# Editing a minibinder against 3-dehydroquinate dehydratase

The target was 3-dehydroquinate dehydratase from Rhodobacterales.

Target sequence: MKIACTMSNARGGTDLLLWSLAARMQAAGVTLCGTVQTNTDCGDDKPCDMDVKILPDGPVVRISQSLGAGSRGCRLDPQALESAIGLSEAFLPQADLLFVNKFGKQEASGRGFRPLIAEALARDIPVLVGLNSLNAEAFETFTGGMAERLEPTEAAVEAWLWTALGSDPDRWAATRGARQSA

Starting binder sequence: MSPEEKAERRAELLRILEELEAELQDMRNYFEEHLDEMTEEEQEERKKEYRSVEFRKEAAKLAIELLDRQ

Predicted starting complex, target first:
């Protein structure tokens, strides 16, 4: 089964790792679907603004919202997330890999990216998921314990991605040729 | 998603589901026929493969179900 997760202990580290890996895999000619997250305007007293880039070449969508002082501890804008998912859906049938920036509260409750993950798995498209400790148990239940948990390093995750593709950078380039890179 | 695109994706998922069901049947038949010839390690490896294909089948069913709800 071709699903894995990774979780960095560093604040924002999972998002940076997935962003870097998406750029590397695209540079190698792999066609991606899904999202990678950036966080901006972070301060000690202030939650970050969260944006997702729609892979491969899609727009950036703001997924955080301002809730004033009475936040429920999650600043996610559910409507913005649904918009990002809708934009991602169009690219899945042509994708080599699906990146999900976070299996979060929406996914834990059976919403969010969960339908897109299910379709990717059905199509035998490898899925890489960003995870945090709060949702690790829900993710384990969703995958029936079959997902691989990867060390949060570029080397470990990239090795898994190539194994899941059944290839490596040299084979991928040779198989696709220069003019057929996606 | 347009009704035509939705219908196309649904048809693709149904073909995948049928292929996975056939694969599971072939794996069961092979396992039953060759059980005496397999080591315990080979049996465990094949059981893992079977569970993986089962999971894909369940994912395909879920994907169709969720598509139908849209």
């Amino acid at each position: 089964m071709k699903i894995a997760c990774t979780m960095s202990n560093a604040r924002g580290g999972t998002d940076l790792l997935l962003w870097s890996l998406a750029a590397r895999m695209q540079a190698a000619g792999v066609t991606l679907c899904g999202t990678v997250q950036t966080n901006t305007d972070c301060g000690d007293d202030k939650p970050c603004d969260m944006d997702v880039k729609i892979l491969p070449d899609g727009p950036v969508v703001r997924i955080s919202q301002s809730l004033g002082a009475g936040s429920r501890g999650c600043r996610l804008d559910p409507q913005a997330l649904e918009s990002a998912i809708g934009l991602s859906e169009a690219f899945l049938p042509q994708a080599d890999l699906l990146f999900v920036n976070k299996f979060g509260k929406q996914e834990a409750s059976g919403r969010g990216f969960r339908p897109l993950i299910a379709e990717a798995l059905a199509r035998d498209i490898p899925v890489l998921v960003g995870l945090n400790s709060l949702n690790a148990e829900a993710f384990e239940t969703f995958t029936g314990g079959m997902a691989e948990r990867l060390e949060p390093t570029e080397a470990a995750v990239e090795a898994w991605l190539w194994t899941a593709l059944g290839s490596d950078p040299d084979r991928w380039a040779a198989t696709r040729g220069a003019r057929q890179s996606a | 998603m347009s009704p035509e695109e939705k219908a196309e994706r649904r048809a693709e998922l149904l073909r995948i589901l049928e292929e996975l069901e056939a694969e599971l049947q072939d794996m069961r038949n092979y396992f039953e026929e060759h059980l005496d010839e397999m080591t315990e390690e080979e049996q465990e490896e094949r059981k893992k493969e079977y569970r993986s294909v089962e999971f894909r089948k369940e994912a395909a069913k879920l994907a169709i179900e969720l598509l139908d709800r849209q």

All structures, and every verdict on how an edit affected binding, were computed rather than measured.

## Helix 1 and the target's Glu119

The first mutant carried R9K/L13Y in binder helix 1. Arg9 had formed a salt bridge with target Glu119, hydrogen-bonded to the Glu89 backbone and rested against Pro93, while binder Leu13 had leaned on Glu119. Relative to the starting design, the pair lowered predicted affinity. Lys9 kept only the salt bridge, and Tyr13 added a hydrogen bond to Glu119. Lysine probably could not replace arginine's branched contacts, although either edit could have contributed.

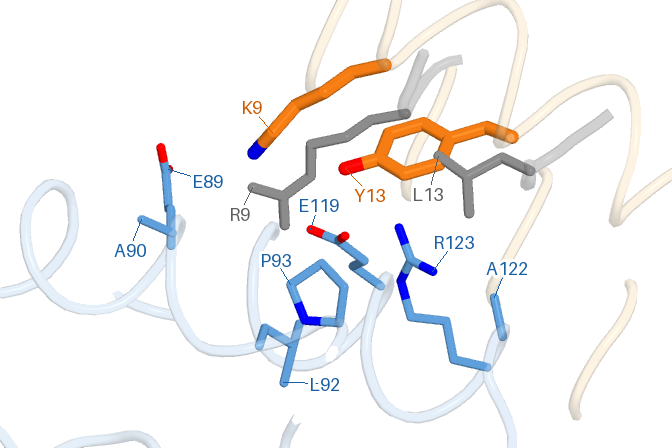
R9K/L13Y near target Glu89, Pro93 and Glu119, with old side chains gray, new ones orange and target residues blue. The close-ups each come from a single predicted structure, whose polar contacts are dashed; the text goes by what most predictions agree on, which may be fewer bonds.

L13Y was next made alone, replacing the leucine beside target Glu119. It greatly weakened predicted binding. Tyr13 again hydrogen-bonded to Glu119, but binder Ala63 lost contact with that residue, suggesting that the ring fitted poorly in this setting.

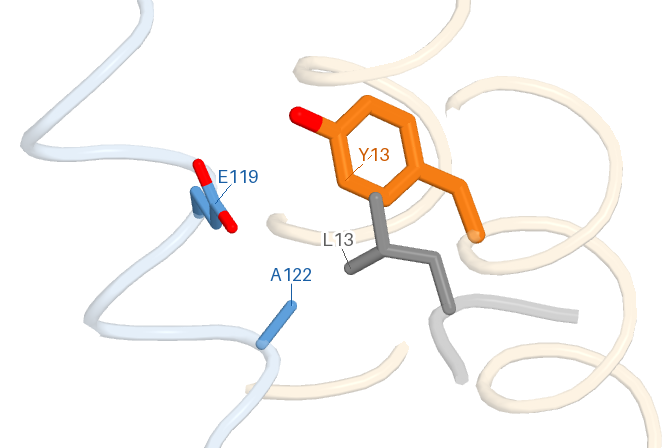
L13Y beside target Glu119 and Ala122.

## The binder's N-terminus, Arg9 and the hydrophobic patch

M1R/F55V changed binder Met1, which had grazed target Glu89, and Phe55 in helix 2, which had covered target Met1, Leu121, Thr143 and Met146. For this binder, the pair was predicted to hinder binding. Arg1 found no stable partner, and Val55 reached only the target's Met1. This mutant alone could not separate the two effects.

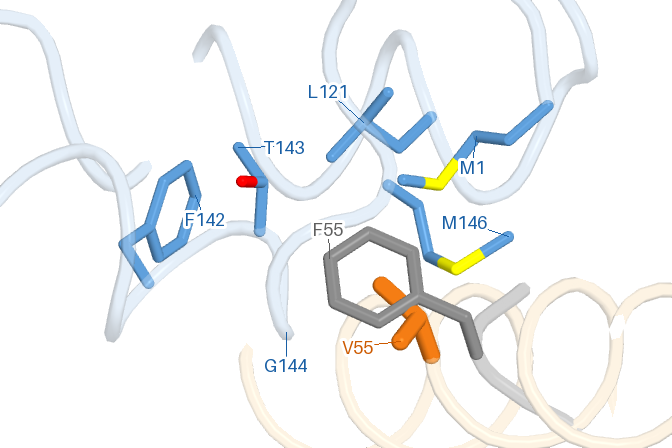
F55V among target Met1, Leu121, Thr143 and Met146.

R9N shortened the side chain that had spanned target Glu89, Pro93 and Glu119. With this edit, engagement with the target was expected to be impaired. Asn9 hydrogen-bonded to target Glu119 and Arg123, but a short, neutral amide apparently could not make up for arginine's charge and reach.

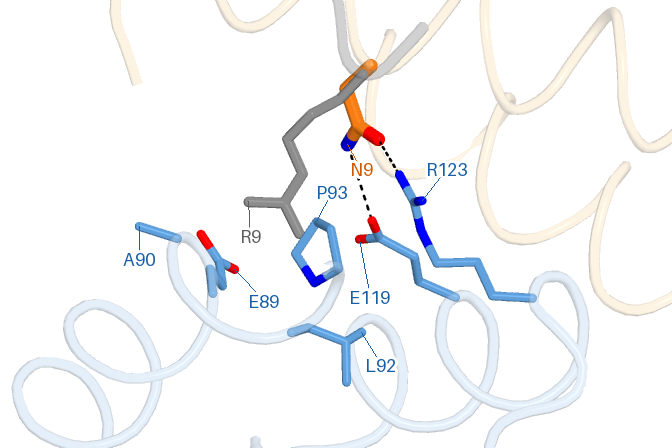
R9N near target Glu89, Pro93, Glu119 and Arg123.

M1Y placed a ring at the binder's N-terminus, where methionine had brushed target Glu89. Predicted affinity stood below that of the best design so far. Tyr1 touched Glu89 just as lightly, so the contacts did not explain the loss.

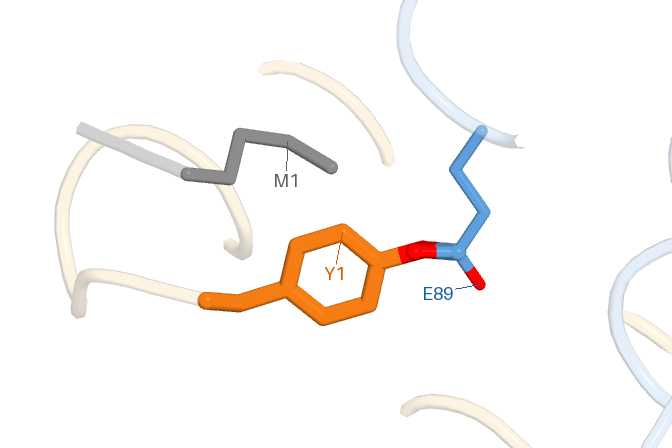
M1Y beside target Glu89.

F55V alone removed the ring that had lain across the target's largely hydrophobic patch around Leu121. Against the best design so far, it kept predicted affinity near baseline. Val55 touched only target Met1, so the ring's wider contacts seemed dispensable. This pointed to M1R as the likely liability in the earlier pair.

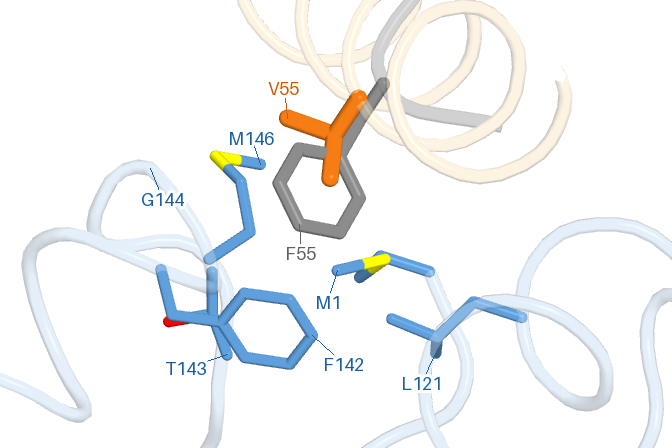
F55V facing target Met1, Leu121, Phe142 and Met146.

E45A/F55V combined the same trimming with removal of a helix 2 glutamate that had no lasting target contact. The pair left modelled binding essentially unchanged. Ala45 stayed clear of the target and Val55 again met only target Met1, suggesting that Glu45 contributed little. The starting design remained the best so far.

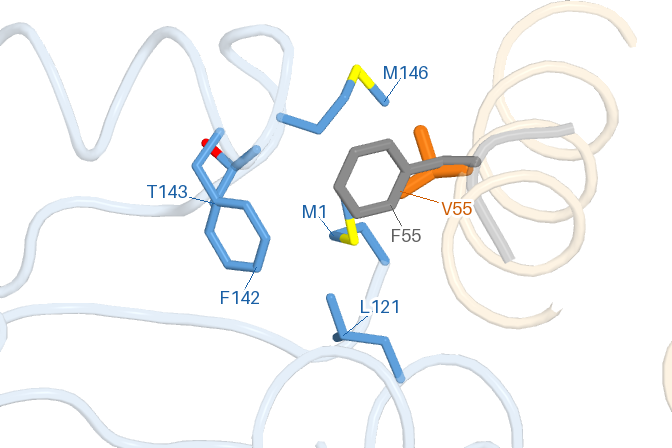
F55V near target Met1, Leu121 and Thr143.

## Around the target's Arg114 and Ala122

L62E put a carboxylate on helix 2, where leucine had rested against target Ala118. For this binder, the edit was predicted to help binding. Glu62 retained that contact and added a salt bridge to target Arg114, probably because glutamate offers both a short hydrocarbon stem and a complementary charge. L62E was carried forward.

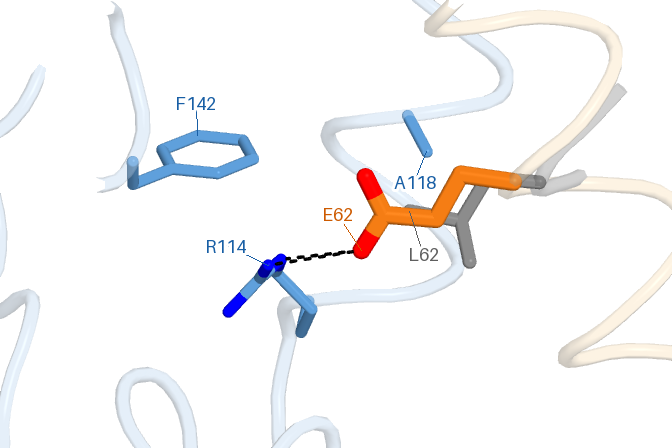
L62E with target Arg114, Ala118 and Phe142.

L20P/A60Y altered Leu20 in helix 1, which had no persistent target contact, and Ala60 in helix 2, which had skimmed target Ala122. Engagement was expected to be severely impaired, and the mutant could not be placed reliably on the target. Proline may have disrupted the helix, or tyrosine may have crowded the interface.

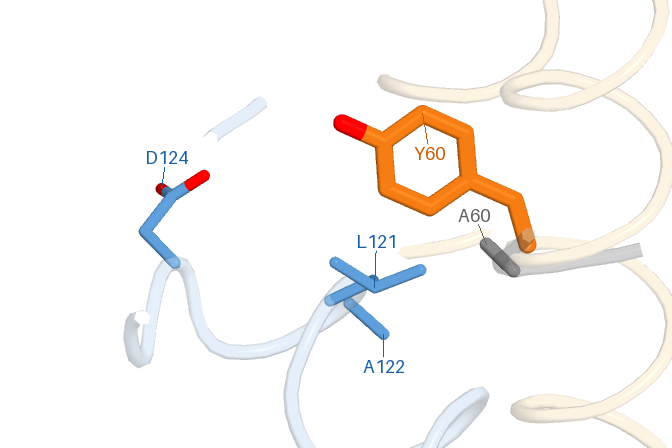
A60Y near target Leu121, Ala122 and Asp124.

P3A/E62F replaced binder Pro3, which had no regular target partner, and the glutamate paired with target Arg114. Computed affinity stood far below that of the best design so far. Ala3 made no lasting contact, while Phe62 touched target Ala118 without a salt bridge. Binder Ile16 and Ala63 lost target Ala122 and Ala118, respectively. The missing charge was a plausible cause, though it was not isolated.

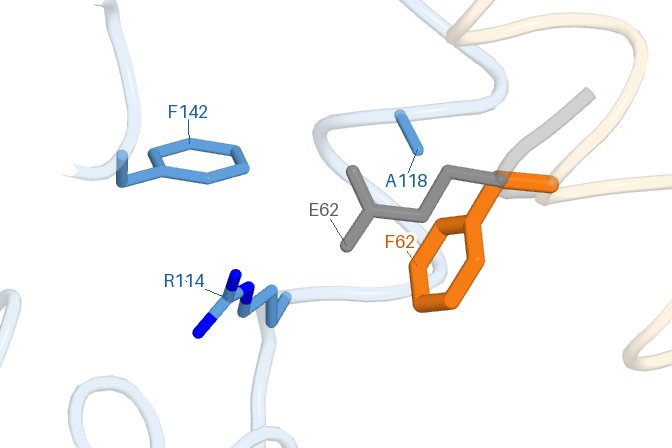
E62F with target Arg114, Ala118 and Phe142.

## Helix 1 and the N-terminal loop

L13Y, replacing the leucine against target Glu119, was now made in the Glu62 background. Relative to the best design so far, it sharply lowered predicted affinity. Tyr13 hydrogen-bonded to Glu119, but binder Arg9 lost target Pro93 and binder Phe55 lost target Met146. Here the new bond apparently came at the expense of packing elsewhere.

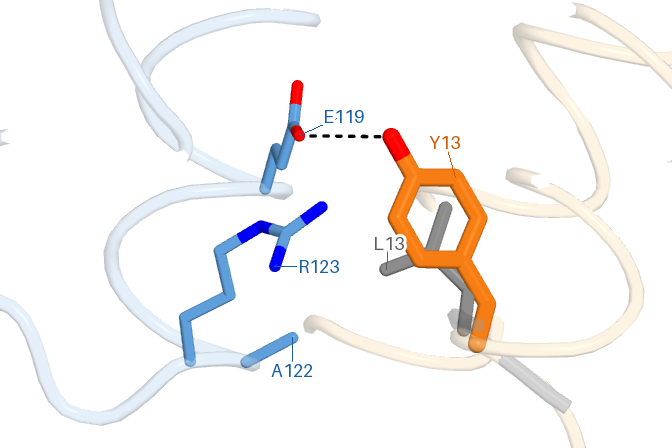
L13Y beside target Glu119, Ala122 and Arg123.

L20I exchanged a leucine without stable target contacts for its isomer. It left predicted binding about the same. Ile20 just reached target Ala122, and binder Arg56 also settled against that residue. These adjustments were presumably too small to matter, and the edit was not kept.

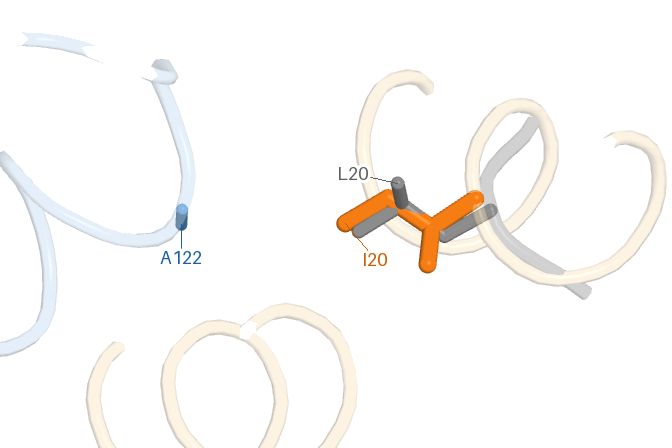
L20I beside target Ala122.

M1E made the binder's first residue acidic where it had lightly touched target Glu89. For this binder, it hindered modelled binding. Glu1 lay near the like charge of Glu89, and binder Arg9 lost its hydrogen bond to that residue's backbone. Repulsion may have contributed, but could not explain why the other replacements of Met1 also fared poorly.

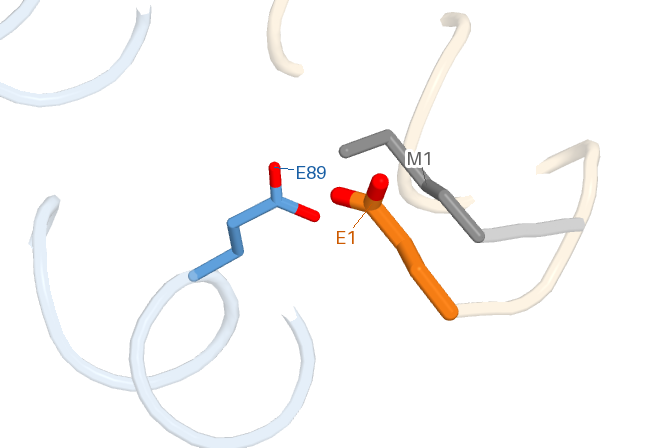
M1E beside target Glu89.

R9E/K48R reversed the charge that had paired with target Glu119 and changed a helix 2 lysine with no steady partner. Engagement was expected to be greatly impaired. Glu9 faced Glu119 with none of arginine's contacts, binder Leu13 lost its hold on Glu119, and Arg48 only grazed target Met146. Turning attraction into repulsion seemed the likelier cause, although neither edit was tested alone.

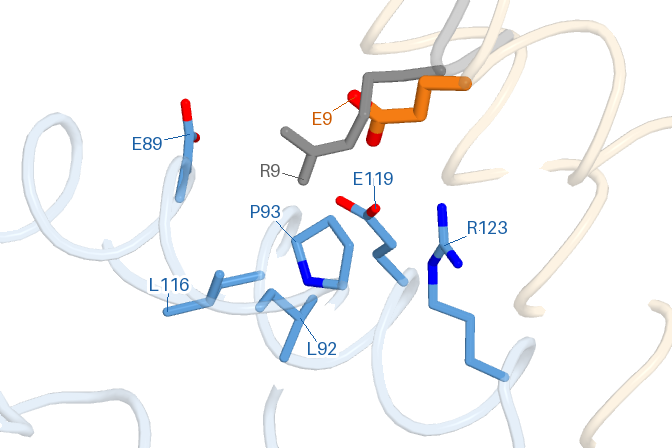
R9E near target Glu89, Pro93, Glu119 and Arg123.

## Along the face of both helices

A60V/E62F enlarged the alanine bordering target Ala122 and removed the carboxylate that had bridged to target Arg114. Predicted affinity stood far below that of the best design so far. No reliable bound arrangement emerged, so crowding at position 60 and loss of the salt bridge remained only possible explanations.

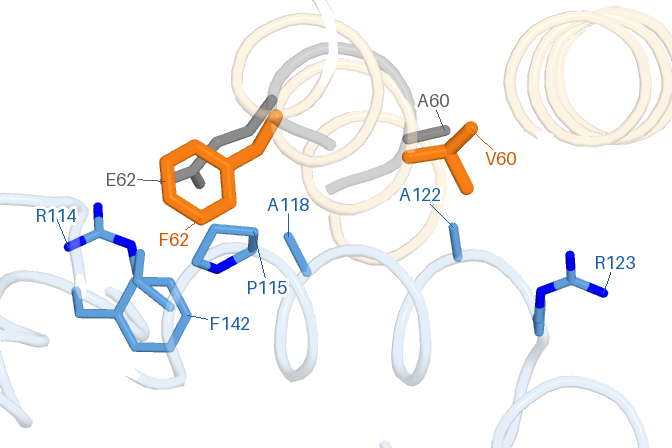
A60V/E62F laid onto the earlier design's pose, near target Arg114, Ala118 and Ala122.

L20N/S52L changed binder Leu20, which lacked a lasting target contact, and Ser52 in helix 2, which had hydrogen-bonded to the backbone of target Met1. Against the best design so far, the pair greatly lowered computed affinity. Asn20 found no partner, and Leu52 lay against target Met1 and Met146. The serine's hydrogen bond vanished, as did those from binder Arg56 to the target backbone at Leu121 and Ala122. These losses may have outweighed the new packing, or asparagine may have destabilized helix 1.

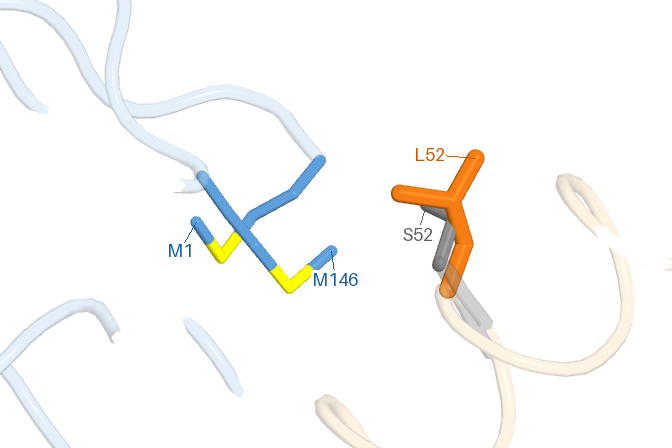
S52L with target Met1 and Met146.

L13Y/L66Y replaced a leucine on each helix: Leu13 had touched target Glu119, and Leu66 had touched target Pro115. The pair strengthened predicted binding and was carried forward. Tyr13 now hydrogen-bonded to target Glu119 and Arg123 and nestled against both and Ala122. Tyr66 lay on Pro115, and binder Glu62 gained packing against target Arg114. Because L13Y alone had fared badly in this background, Tyr66 may have let the binder sit in a way that suited Tyr13. L66Y was never tested alone.

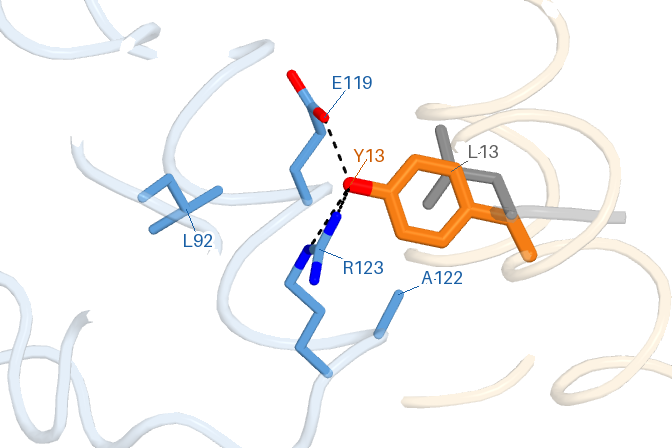
L13Y among target Leu92, Glu119, Ala122 and Arg123.

## The whole interface

The best design overall carried L13Y/L62E/L66Y. It was predicted to bind far better than the start, with a confidently modelled interface.

Final binder sequence: MSPEEKAERRAEYLRILEELEAELQDMRNYFEEHLDEMTEEEQEERKKEYRSVEFRKEAAKEAIEYLDRQ

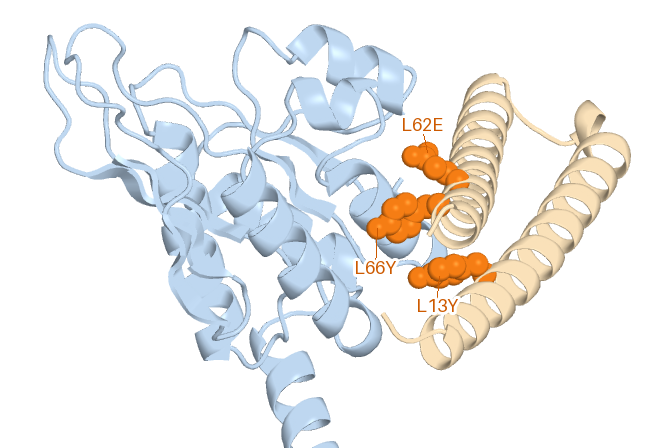
The final complex, with the target pale blue, the binder pale orange and side chains that differ from the start as orange spheres.

The predictions favored a binder that met the target's charges with their opposites: arginine at position 9 for target Glu119, with enough reach for the Glu89 backbone, and glutamate at 62 for target Arg114. They favored tyrosine at 13 only alongside tyrosine at 66, over target Pro115. Binder Ser52 and Arg56 supplied hydrogen bonds to the target backbone, while Ile16, Ala59 and Ala63 provided nonpolar packing, although none of these was edited alone. Position 55 accepted phenylalanine or valine, position 20 accepted leucine or isoleucine, and methionine was preferred at position 1.

The predictions argued against shortening Arg9, placing acids beside target Glu89 or Glu119, and introducing Tyr13 alone. Less certainly, because the evidence came from paired edits, they also disfavored phenylalanine at 62, larger residues at 60, leucine at 52, and proline or asparagine at 20.